Target, a NifU family protein from a Bacteroidota bacterium: MTPSLEEIAAHLGPIRQYLAADGGDLELVDLTPEGVLYIRLLGSCRTCDLNSTTVQLGVLEPLQRLFPTLKAIKVVP

Starting minibinder, 91 residues: SEAEYRADVEYFVNFISFLLDFIRGKVKRLKKKKPGKKREEAEKEIKKLFRQARRAIRVFEKFKRQSRGKISREERRILRRFRRQLRELEA

The two are predicted to dock like this:
Amino acid sequence: MTPSLEEIAAHLGPIRQYLAADGGDLELVDLTPEGVLYIRLLGSCRTCDLNSTTVQLGVLEPLQRLFPTLKAIKVVP
Amino acid sequence: SEAEYRADVEYFVNFISFLLDFIRGKVKRLKKKKPGKKREEAEKEIKKLFRQARRAIRVFEKFKRQSRGKISREERRILRRFRRQLRELEA
């Protein structure tokens, strides 16, 4: 079954610590029925160089191991 | 809790390992590129990834220190391995 945003949020502590080192954070925006997770980067990281590879490795990959129904992650402005 | 701590440790270990592996591949491909705009773009991306990896290692050390006050033998070995791998890639 598809996890709730709250369940997902419970696993974001480490990535938030990583982002906070440069004054940033993230928020969960939405999770579609197809398994696409939308996030938004906050703070000084809104234009930071957190590229798609780092988002895939640091957010999507760990979450997919816990919630296999997650298929993709996208950063929204 | 103990379960949350172990999950966080596993997260950092996996994240850092994947970053280092990704950087290694990028460095290998960079060495095969001819001088030019594409090589310069790859160099900029690699430098960014090095900064991200260094930050991840630093945050992991801070996390372990703050959460437990001490680092286990296994965790010290992992951190030492990451630092060695990062130094090797910078060469």
């Amino acid at each position: 079954m598809t996890p709730s945003l709250e369940e997902i949020a419970a696993h974001l502590g480490p990535i938030r610590q990583y982002l906070a080192a440069d004054g940033g954070d993230l928020e969960l925006v939405d999770l579609t029925p197809e398994g696409v997770l939308y996030i938004r980067l906050l703070g000084s990281c809104r234009t930071c160089d957190l590229n798609s590879t780092t988002v895939q490795l640091g957010v999507l990959e760990p979450l997919q191991r816990l919630f296999p129904t997650l298929k993709a992650i996208k950063v929204v402005p | 809790s103990e379960a949350e701590y172990r999950a966080d440790v596993e997260y950092f270990v996996n994240f850092i390992s994947f970053l280092l592996d990704f950087i290694r591949g990028k460095v290998k491909r960079l060495k095969k590129k001819k001088p030019g705009k594409k090589r310069e773009e790859a160099e900029k991306e690699i430098k960014k990834l090095f900064r991200q990896a260094r930050r991840a290692i630093r945050v992991f050390e801070k996390f372990k220190r703050q959460s437990r006050g001490k680092i286990s033998r296994e965790e010290r070995r992992i951190l030492r391995r990451f630092r060695r791998q990062l130094r090797e890639l910078e060469a």

The site on the target is mostly helical. One stretch supplies Pro14, Ile15, Gln17, Tyr18, Ala21 and Asp22, and another runs from Asp49, through loop residues Leu50 and Asn51, to Arg65. The binder meets it with its first two helices. All structures and outcomes here come from computational prediction, and real binding may differ. Each mutant is built on the incumbent, the best design so far, and every substitution is in the binder.

Problem. Ala56, in the second helix, rests against the target's Tyr18. Classify the effect of Ala56→Phe on binding as increased, decreased or unchanged.

Solution. Decreased, and by a wide margin in the prediction. The mutant cannot be placed reliably on the target. There is probably room for a methyl group beside that tyrosine, but not for a second ring.

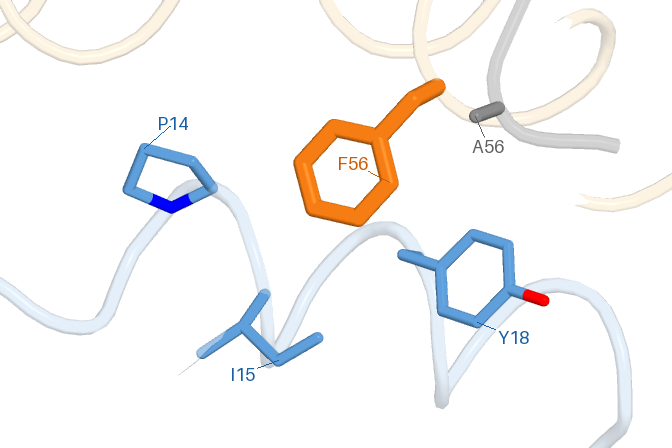
Ala56→Phe near the target's Pro14, Ile15 and Tyr18, with the old side chain gray, the new one orange and target residues blue. Only one of the repeated predictions is pictured each time, with dashes for its possible hydrogen bonds; the description keeps to bonds found in a majority of the models.

Problem. Gln52 hydrogen-bonds to the target's Tyr18, Asp49 and Thr54. Arg55 lies against the target's Tyr18 and Ala21 and forms a salt bridge with its Asp22. True or false: Gln52→Met/Arg55→Tyr would outperform the incumbent.

Solution. False: it is predicted to fall far short, with no dependable binding mode. Methionine lacks the amide's hydrogen-bonding groups and tyrosine lacks the positive charge, so either loss could be responsible.

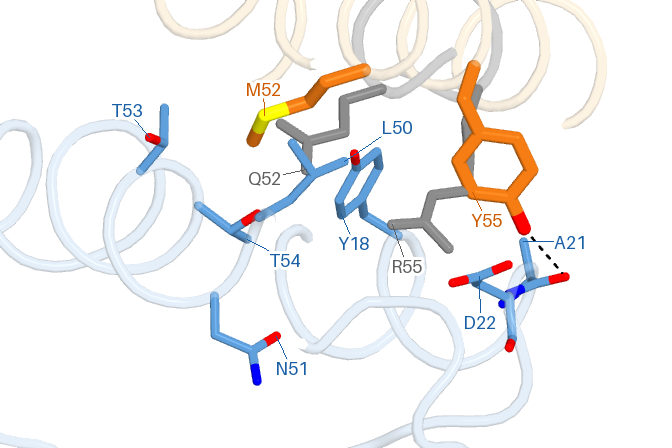
Gln52→Met/Arg55→Tyr with the target's Tyr18, Ala21, Asp22 and Thr54.

Problem. In the first helix, Phe15 nestles among the target's Tyr18, Thr54, Leu57 and Gly58, while Leu19 only grazes that surface. Does Phe15→Leu/Leu19→Tyr compromise binding?

Solution. Yes, predicted binding is badly compromised, and no convincing complex emerges. Removing a ring from the middle of the site may leave a gap, and adding one nearby may cause crowding. This mutant cannot separate the two.

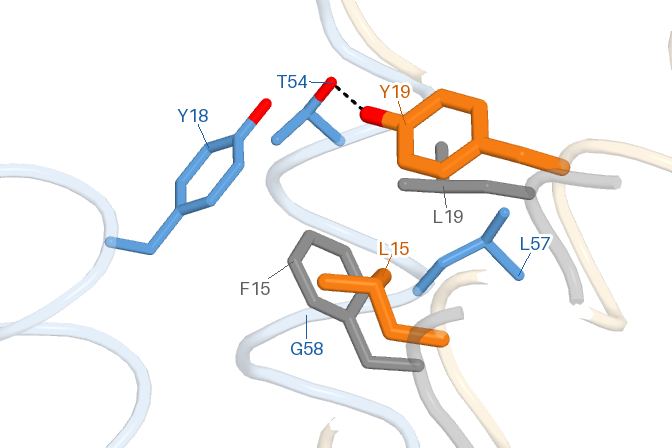
Phe15→Leu/Leu19→Tyr with the target's Tyr18, Thr54, Leu57 and Gly58.

Problem. Tyr11 contacts the target's Pro14, Ile15, Gly58 and Pro62 and hydrogen-bonds to the backbone of that glycine. Phe12 touches the target's Pro14, and Phe22 its Thr53. Imagine a binder differing only by Tyr11→Phe/Phe12→Leu/Phe22→Met. How would its affinity compare?

Solution. Its predicted affinity is lower than the incumbent's, and its placement is uncertain. All three positions stay hydrophobic, which suggests that the hydroxyl, the ring shapes or both contribute something more specific.

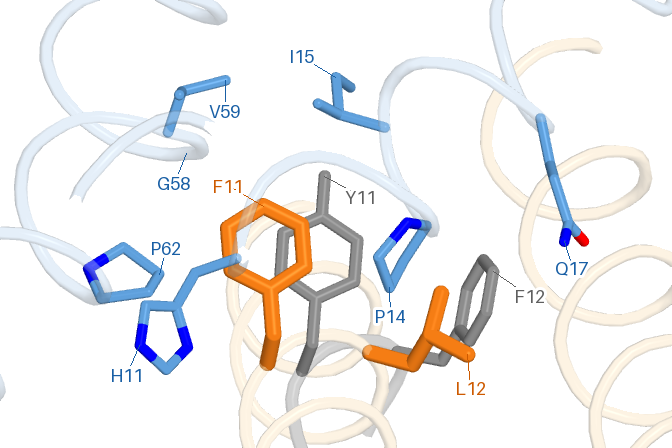
Tyr11→Phe/Phe12→Leu with the target's Pro14, Ile15, Gly58 and Pro62.

Problem. Arg55 pairs with the target's Asp22, and Arg58 just brushes the target's Ala21. Hypothetically, would Arg55→Gln/Arg58→Ala leave this binder worse at holding the target, or better?

Solution. Much worse, by prediction, with no well-defined complex. Two positive charges disappear near an acidic residue. The salt bridge is the likelier loss to matter, since Arg58 makes so little contact.

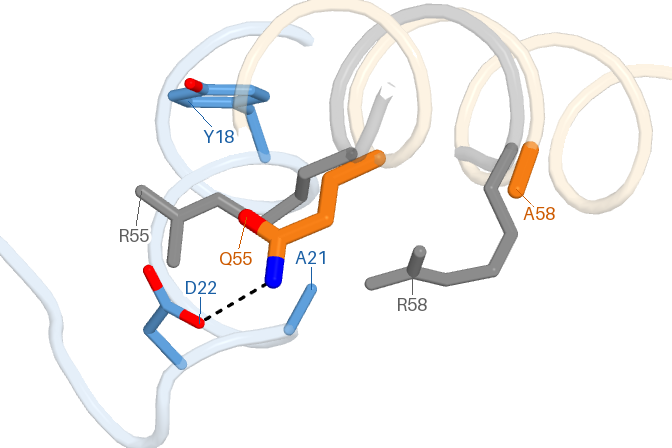
Arg55→Gln/Arg58→Ala with the target's Tyr18, Ala21 and Asp22.

Problem. Phe18 leans on the target's Leu57 and Arg65, Glu45 skims the target's Asn51, and Phe50 has no regular partner. Does Phe18→Tyr/Glu45→Phe/Phe50→Lys affect binding?

Solution. It seems to: predicted binding improves, and this mutant becomes the incumbent. The binder's new Tyr18 keeps the target's Leu57 but not its Arg65, Phe45 settles against the target's Asn51, and Lys50 stays out of the interface. Extra packing at 45 may help, as may removing a negative charge near the target's Asp49, but no single substitution can take the credit.

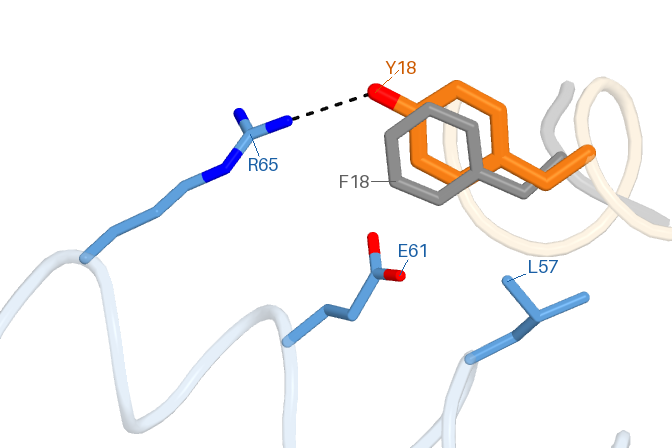
Phe18→Tyr with the target's Leu57, Glu61 and Arg65.

Problem. Leu19 lightly touches the target's Thr54 and Leu57, and Ala56 sits against its Tyr18. Is binding increased, decreased or unchanged by Leu19→Met/Ala56→Tyr?

Solution. Sharply decreased, the prediction says, and the binder finds no reliable position. Methionine's part is unknown, but the result fits the earlier inference that position 56 has no space for a ring.

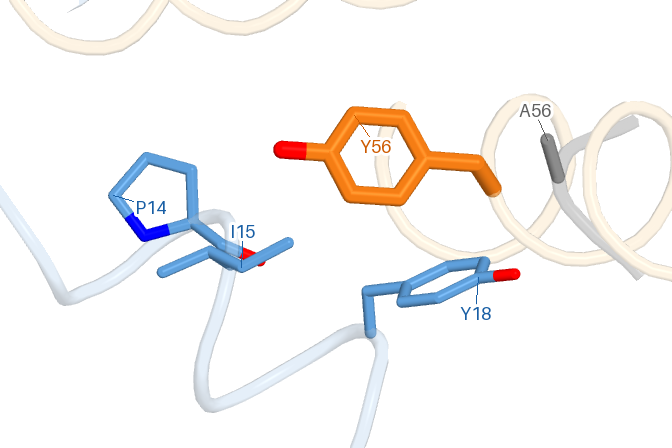
Ala56→Tyr with the target's Pro14, Ile15 and Tyr18.

Problem. Phe45 rests on the target's Asn51, and Ser67 makes no lasting contact. True or false: Phe45→Tyr/Ser67→Ala would outperform the incumbent.

Solution. True: it is predicted to bind better, and both substitutions carry forward. Tyr45 hydrogen-bonds to the target's Thr53, while Ala67 remains out of contact. The new bond is one possible cause, but alanine also favors helices and may steady the binder's second one.

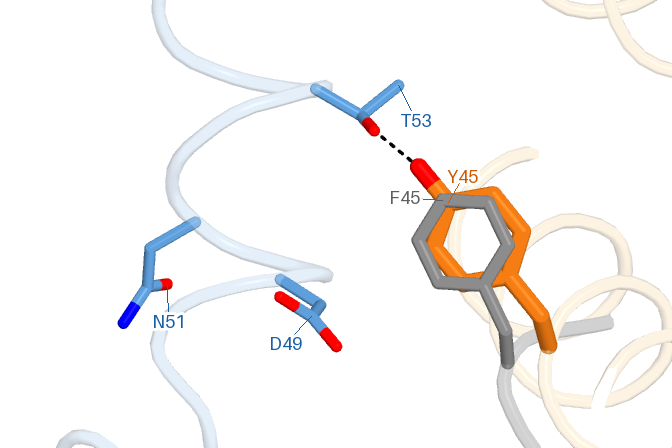
Phe45→Tyr with the target's Asp49, Asn51 and Thr53.

Problem. Gln52 hydrogen-bonds to the target's Tyr18 and Thr54, Arg55 bridges to its Asp22, and Val59 lies against its Gln17 and Tyr18. Does Gln52→Asn/Arg55→Pro/Val59→Leu compromise binding?

Solution. Yes, severely in the model, which yields no trustworthy arrangement. Asparagine shortens the amide's reach, proline removes the charge and tends to break helices, and leucine adds bulk. Any of these could disturb the contacts around the target's Tyr18.

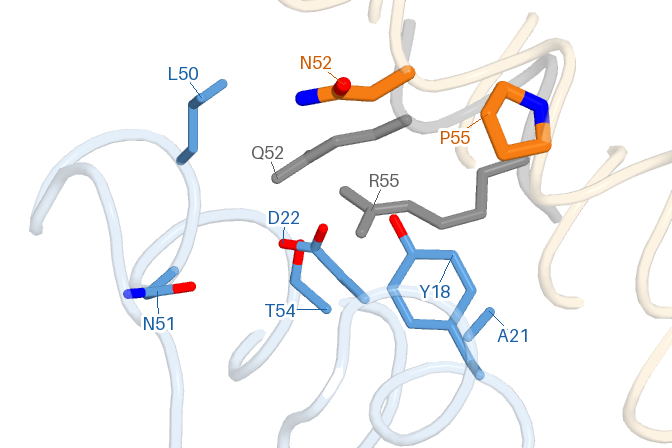
Gln52→Asn/Arg55→Pro, laid onto the earlier design's pose, with the target's Tyr18, Asp22 and Thr54.

Problem. Asp8 touches the target's Pro14, Phe15 sits between the target's Tyr18 and Leu57, and Lys48 has no steady partner in this incumbent. How would affinity compare after Asp8→Leu/Phe15→Asp/Lys48→Phe?

Solution. Expected affinity is far lower, and the complex is left unresolved. Aspartate at 15 is the obvious suspect, because burying a charge against a largely nonpolar patch is costly, though the other substitutions may contribute.

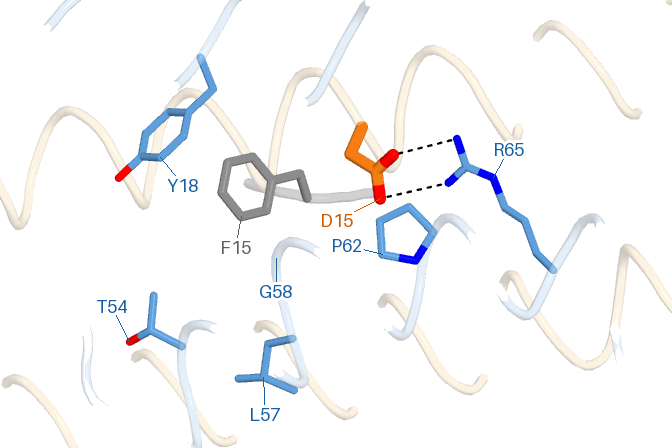
Phe15→Asp with the target's Tyr18, Thr54, Leu57 and Gly58.

Problem. Gln52 and Arg55 make polar contacts with the target's Thr54 and Asp22, respectively, and both meet its Tyr18. With Gln52→Leu/Arg55→Asn, would the binder grip the target worse or better?

Solution. Far worse, according to the prediction, with no clear docking position. Leucine's side chain cannot hydrogen-bond, and asparagine is short and neutral. This part of the target appears to need long polar side chains.

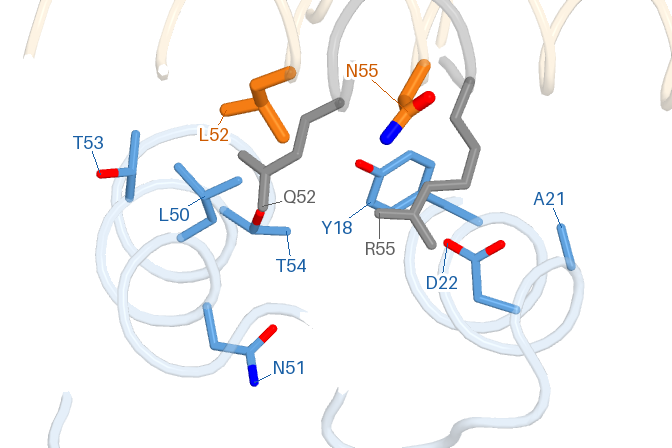
Gln52→Leu/Arg55→Asn with the target's Tyr18, Asp22 and Thr54.

Problem. Phe15 spans the target's Tyr18, Thr54, Leu57 and Gly58. Does Phe15→Leu, on its own, affect binding?

Solution. It seems to: predicted binding weakens greatly. Leu15 retains only the target's Leu57, and Arg55 no longer packs against the target's Asp22. Hydrophobicity alone is evidently not enough. A flat ring can probably cover the glycine and reach across the site in a way that branched leucine cannot.

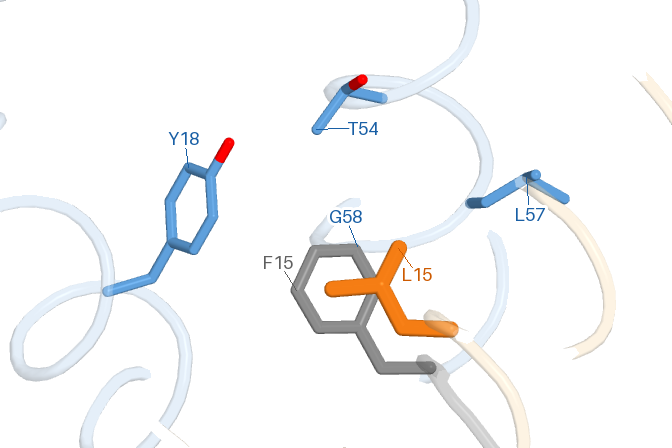
Phe15→Leu with the target's Tyr18, Thr54, Leu57 and Gly58.

Problem. Tyr45 hydrogen-bonds to the target's Thr53, and Gln52 to its Tyr18 and Thr54. Classify the effect of Tyr45→Phe/Gln52→Arg on binding as increased, decreased or unchanged.

Solution. Greatly decreased, as modelled. Both new side chains lie against the target's Leu50, and their predecessors' hydrogen bonds are gone. An earlier incumbent accommodated Phe45, so suspicion falls on arginine, which may be too long for the place glutamine occupies.

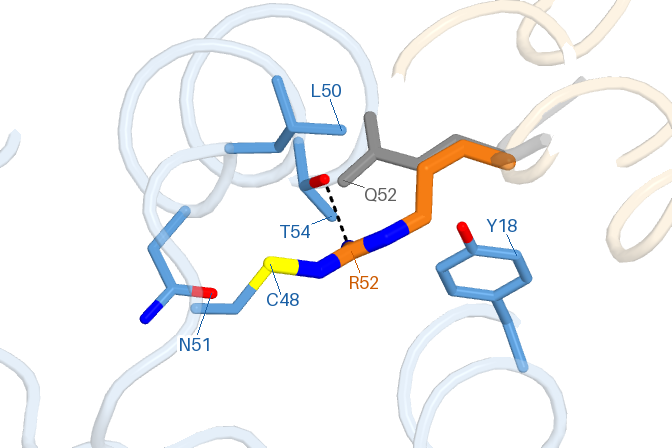
Gln52→Arg with the target's Tyr18, Leu50, Asn51 and Thr54.

Problem. Asp8 sits beside the target's Pro14, and Phe15 covers the patch around its Gly58. True or false: Asp8→Val/Phe15→Ala would outperform the incumbent.

Solution. False: it is expected to do far worse, and no credible complex forms in the model. Alanine fills even less space than leucine and probably leaves a cavity. Valine's effect cannot be read separately.

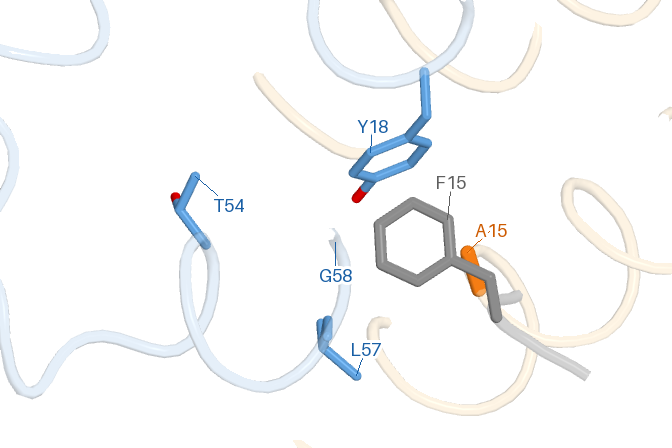
Phe15→Ala with the target's Tyr18, Thr54, Leu57 and Gly58.

Problem. Asn14, in the first helix, makes no consistent contact with the target. Does Asn14→Leu compromise binding?

Solution. It doesn't; it strengthens predicted binding and gives a new incumbent. Leu14 rests against the target's Arg65. The binder's Phe15 gains the target's Ile15, and the binder's Tyr18 gains the target's Glu61 and Pro62. Meanwhile Tyr11 stops packing against the target's Gly58, and Gln52 loses its backbone hydrogen bond with the target's Tyr18. Leucine likely helps by covering the nonpolar stem of the arginine, and it also suits a helix better than asparagine does.

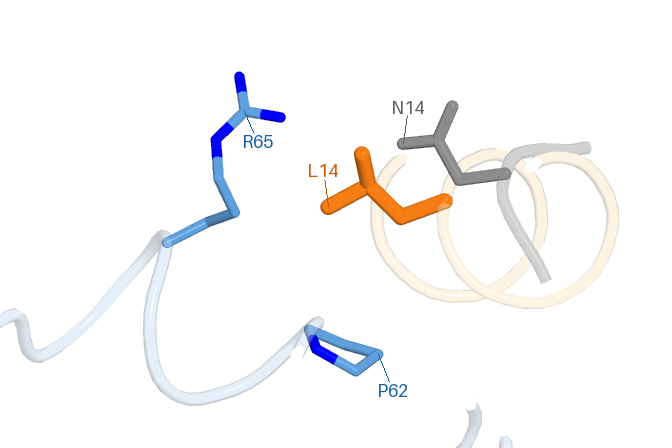
Asn14→Leu with the target's Pro62 and Arg65.

Problem. Tyr45 hydrogen-bonds to the target's Thr53, and Lys64 lies outside the interface. Imagine a binder differing only by Tyr45→Phe/Lys64→Leu. How would its affinity compare?

Solution. Its predicted affinity is higher, and it takes over as incumbent. Phe45 only grazes the target's Asn51 and Thr53, and Leu64 has no steady target contact, so the contacts do not explain the gain. The hydrogen bond from position 45 does appear dispensable.

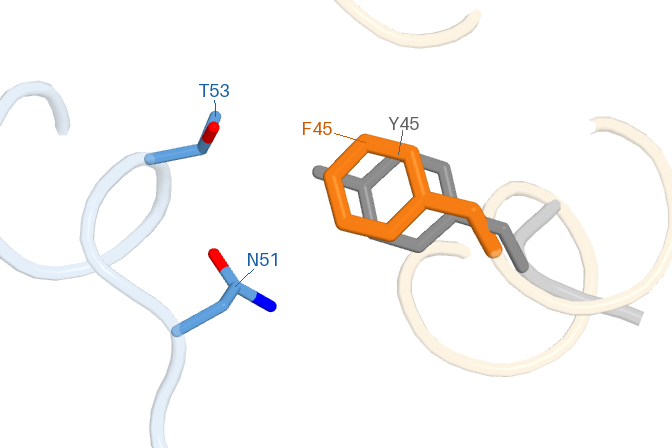
Tyr45→Phe with the target's Asn51 and Thr53.

Problem. Asp8, early in the first helix, touches the target's Pro14. Hypothetically, would a binder carrying Asp8→Asn be worse at binding the target, or better?

Solution. Far worse, by prediction. Asn8 still touches the proline, but Phe12 loses the target's Gln17, and Gln52 no longer packs against the target's Thr54. Since the two side chains are so alike in shape, the negative charge may matter, though the contacts do not show how.

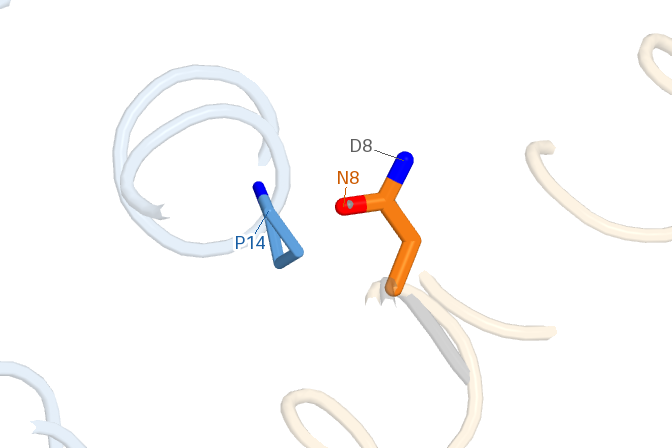
Asp8→Asn with the target's Pro14.

Problem. The binder's Tyr18 contacts the target's Leu57, Glu61 and Pro62 and hydrogen-bonds to its Arg65. Phe45 and Leu49 make only glancing contacts around the target's Asn51. Does Tyr18→Phe/Phe45→Tyr/Leu49→Phe affect binding?

Solution. It doesn't appear to: predicted binding is about the same, and the incumbent stays. Phe18 keeps the same partners, with packing replacing the hydrogen bond. Phe49 meets the target's Thr53, Tyr45 brushes it, and Phe15 loses the target's Thr54. Either ring seems acceptable at 18 and 45, although gains and losses could be cancelling.

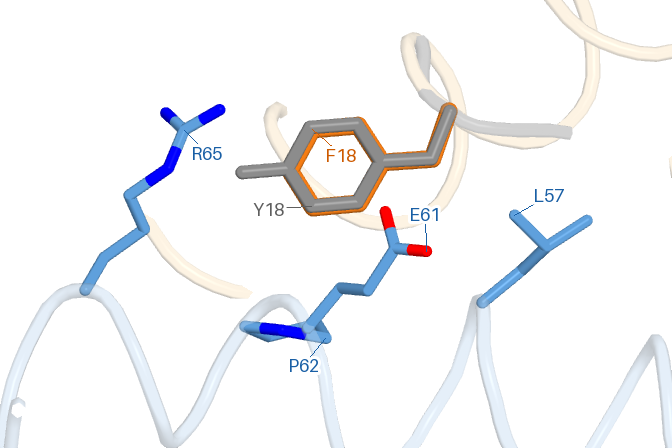
Tyr18→Phe with the target's Leu57, Glu61, Pro62 and Arg65.

Problem. Gln52 touches and hydrogen-bonds to the target's Thr54, and Val59 lies against its Gln17 and Tyr18. Is binding increased, decreased or unchanged by Gln52→His/Val59→Ala?

Solution. Strongly decreased in the prediction. His52 leaves the target's Thr54, hydrogen-bonding to its Tyr18 and touching its Leu50. Ala59 still meets that tyrosine and makes a backbone hydrogen bond with the target's Gln17. Phe45 and Lys48 gain the target's Leu50, and Tyr11 regains its Gly58, but Phe12, Phe15 and Lys48 lose the target's Gln17, Leu57 and Asp49, respectively. The binder seems to shift, and the new contacts apparently do not make up for the old.

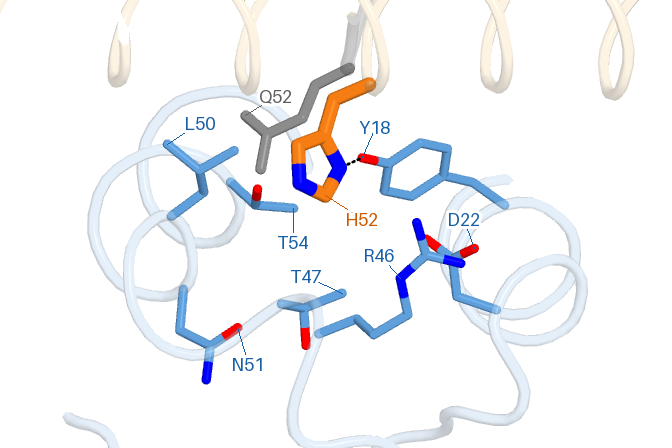
Gln52→His with the target's Tyr18, Leu50 and Thr54.

The best design overall differs from the start by Asn14→Leu/Phe18→Tyr/Glu45→Phe/Phe50→Lys/Lys64→Leu/Ser67→Ala. It is predicted to bind far better, with a confidently modelled interface.

Final sequence: SEAEYRADVEYFVLFISYLLDFIRGKVKRLKKKKPGKKREEAEKFIKKLKRQARRAIRVFEKFLRQARGKISREERRILRRFRRQLRELEA

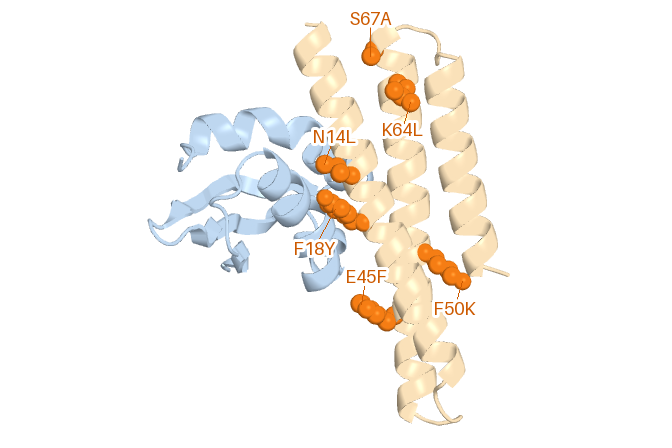
The whole final complex, with the target pale blue, the binder pale orange and side chains that differ from the start as orange spheres.

What, then, does this target want? On the binder's first helix, the predictions favor Phe15 over the target's Ile15, Tyr18, Thr54, Leu57 and Gly58, Leu14 against its Pro62 and Arg65, and aspartate at 8 beside its Pro14. They favor a ring at 18 and keeping Tyr11, Phe12 and Phe22, though those three were changed only as a group.

On the second helix, they favor Gln52 for its hydrogen bond to the target's Thr54, Arg55 for its salt bridge to the target's Asp22, and compact Ala56 and Val59 against the target's Tyr18. The evidence for 52, 55 and 59 comes entirely from combined substitutions. Position 45, at the edge, takes either phenylalanine or tyrosine.

The predictions argue against shrinking or charging position 15, neutralizing Asp8, putting a ring at 56, or replacing the polar pair at 52 and 55. They favor keeping that core intact and adding nonpolar contact at its rim, as Leu14 does.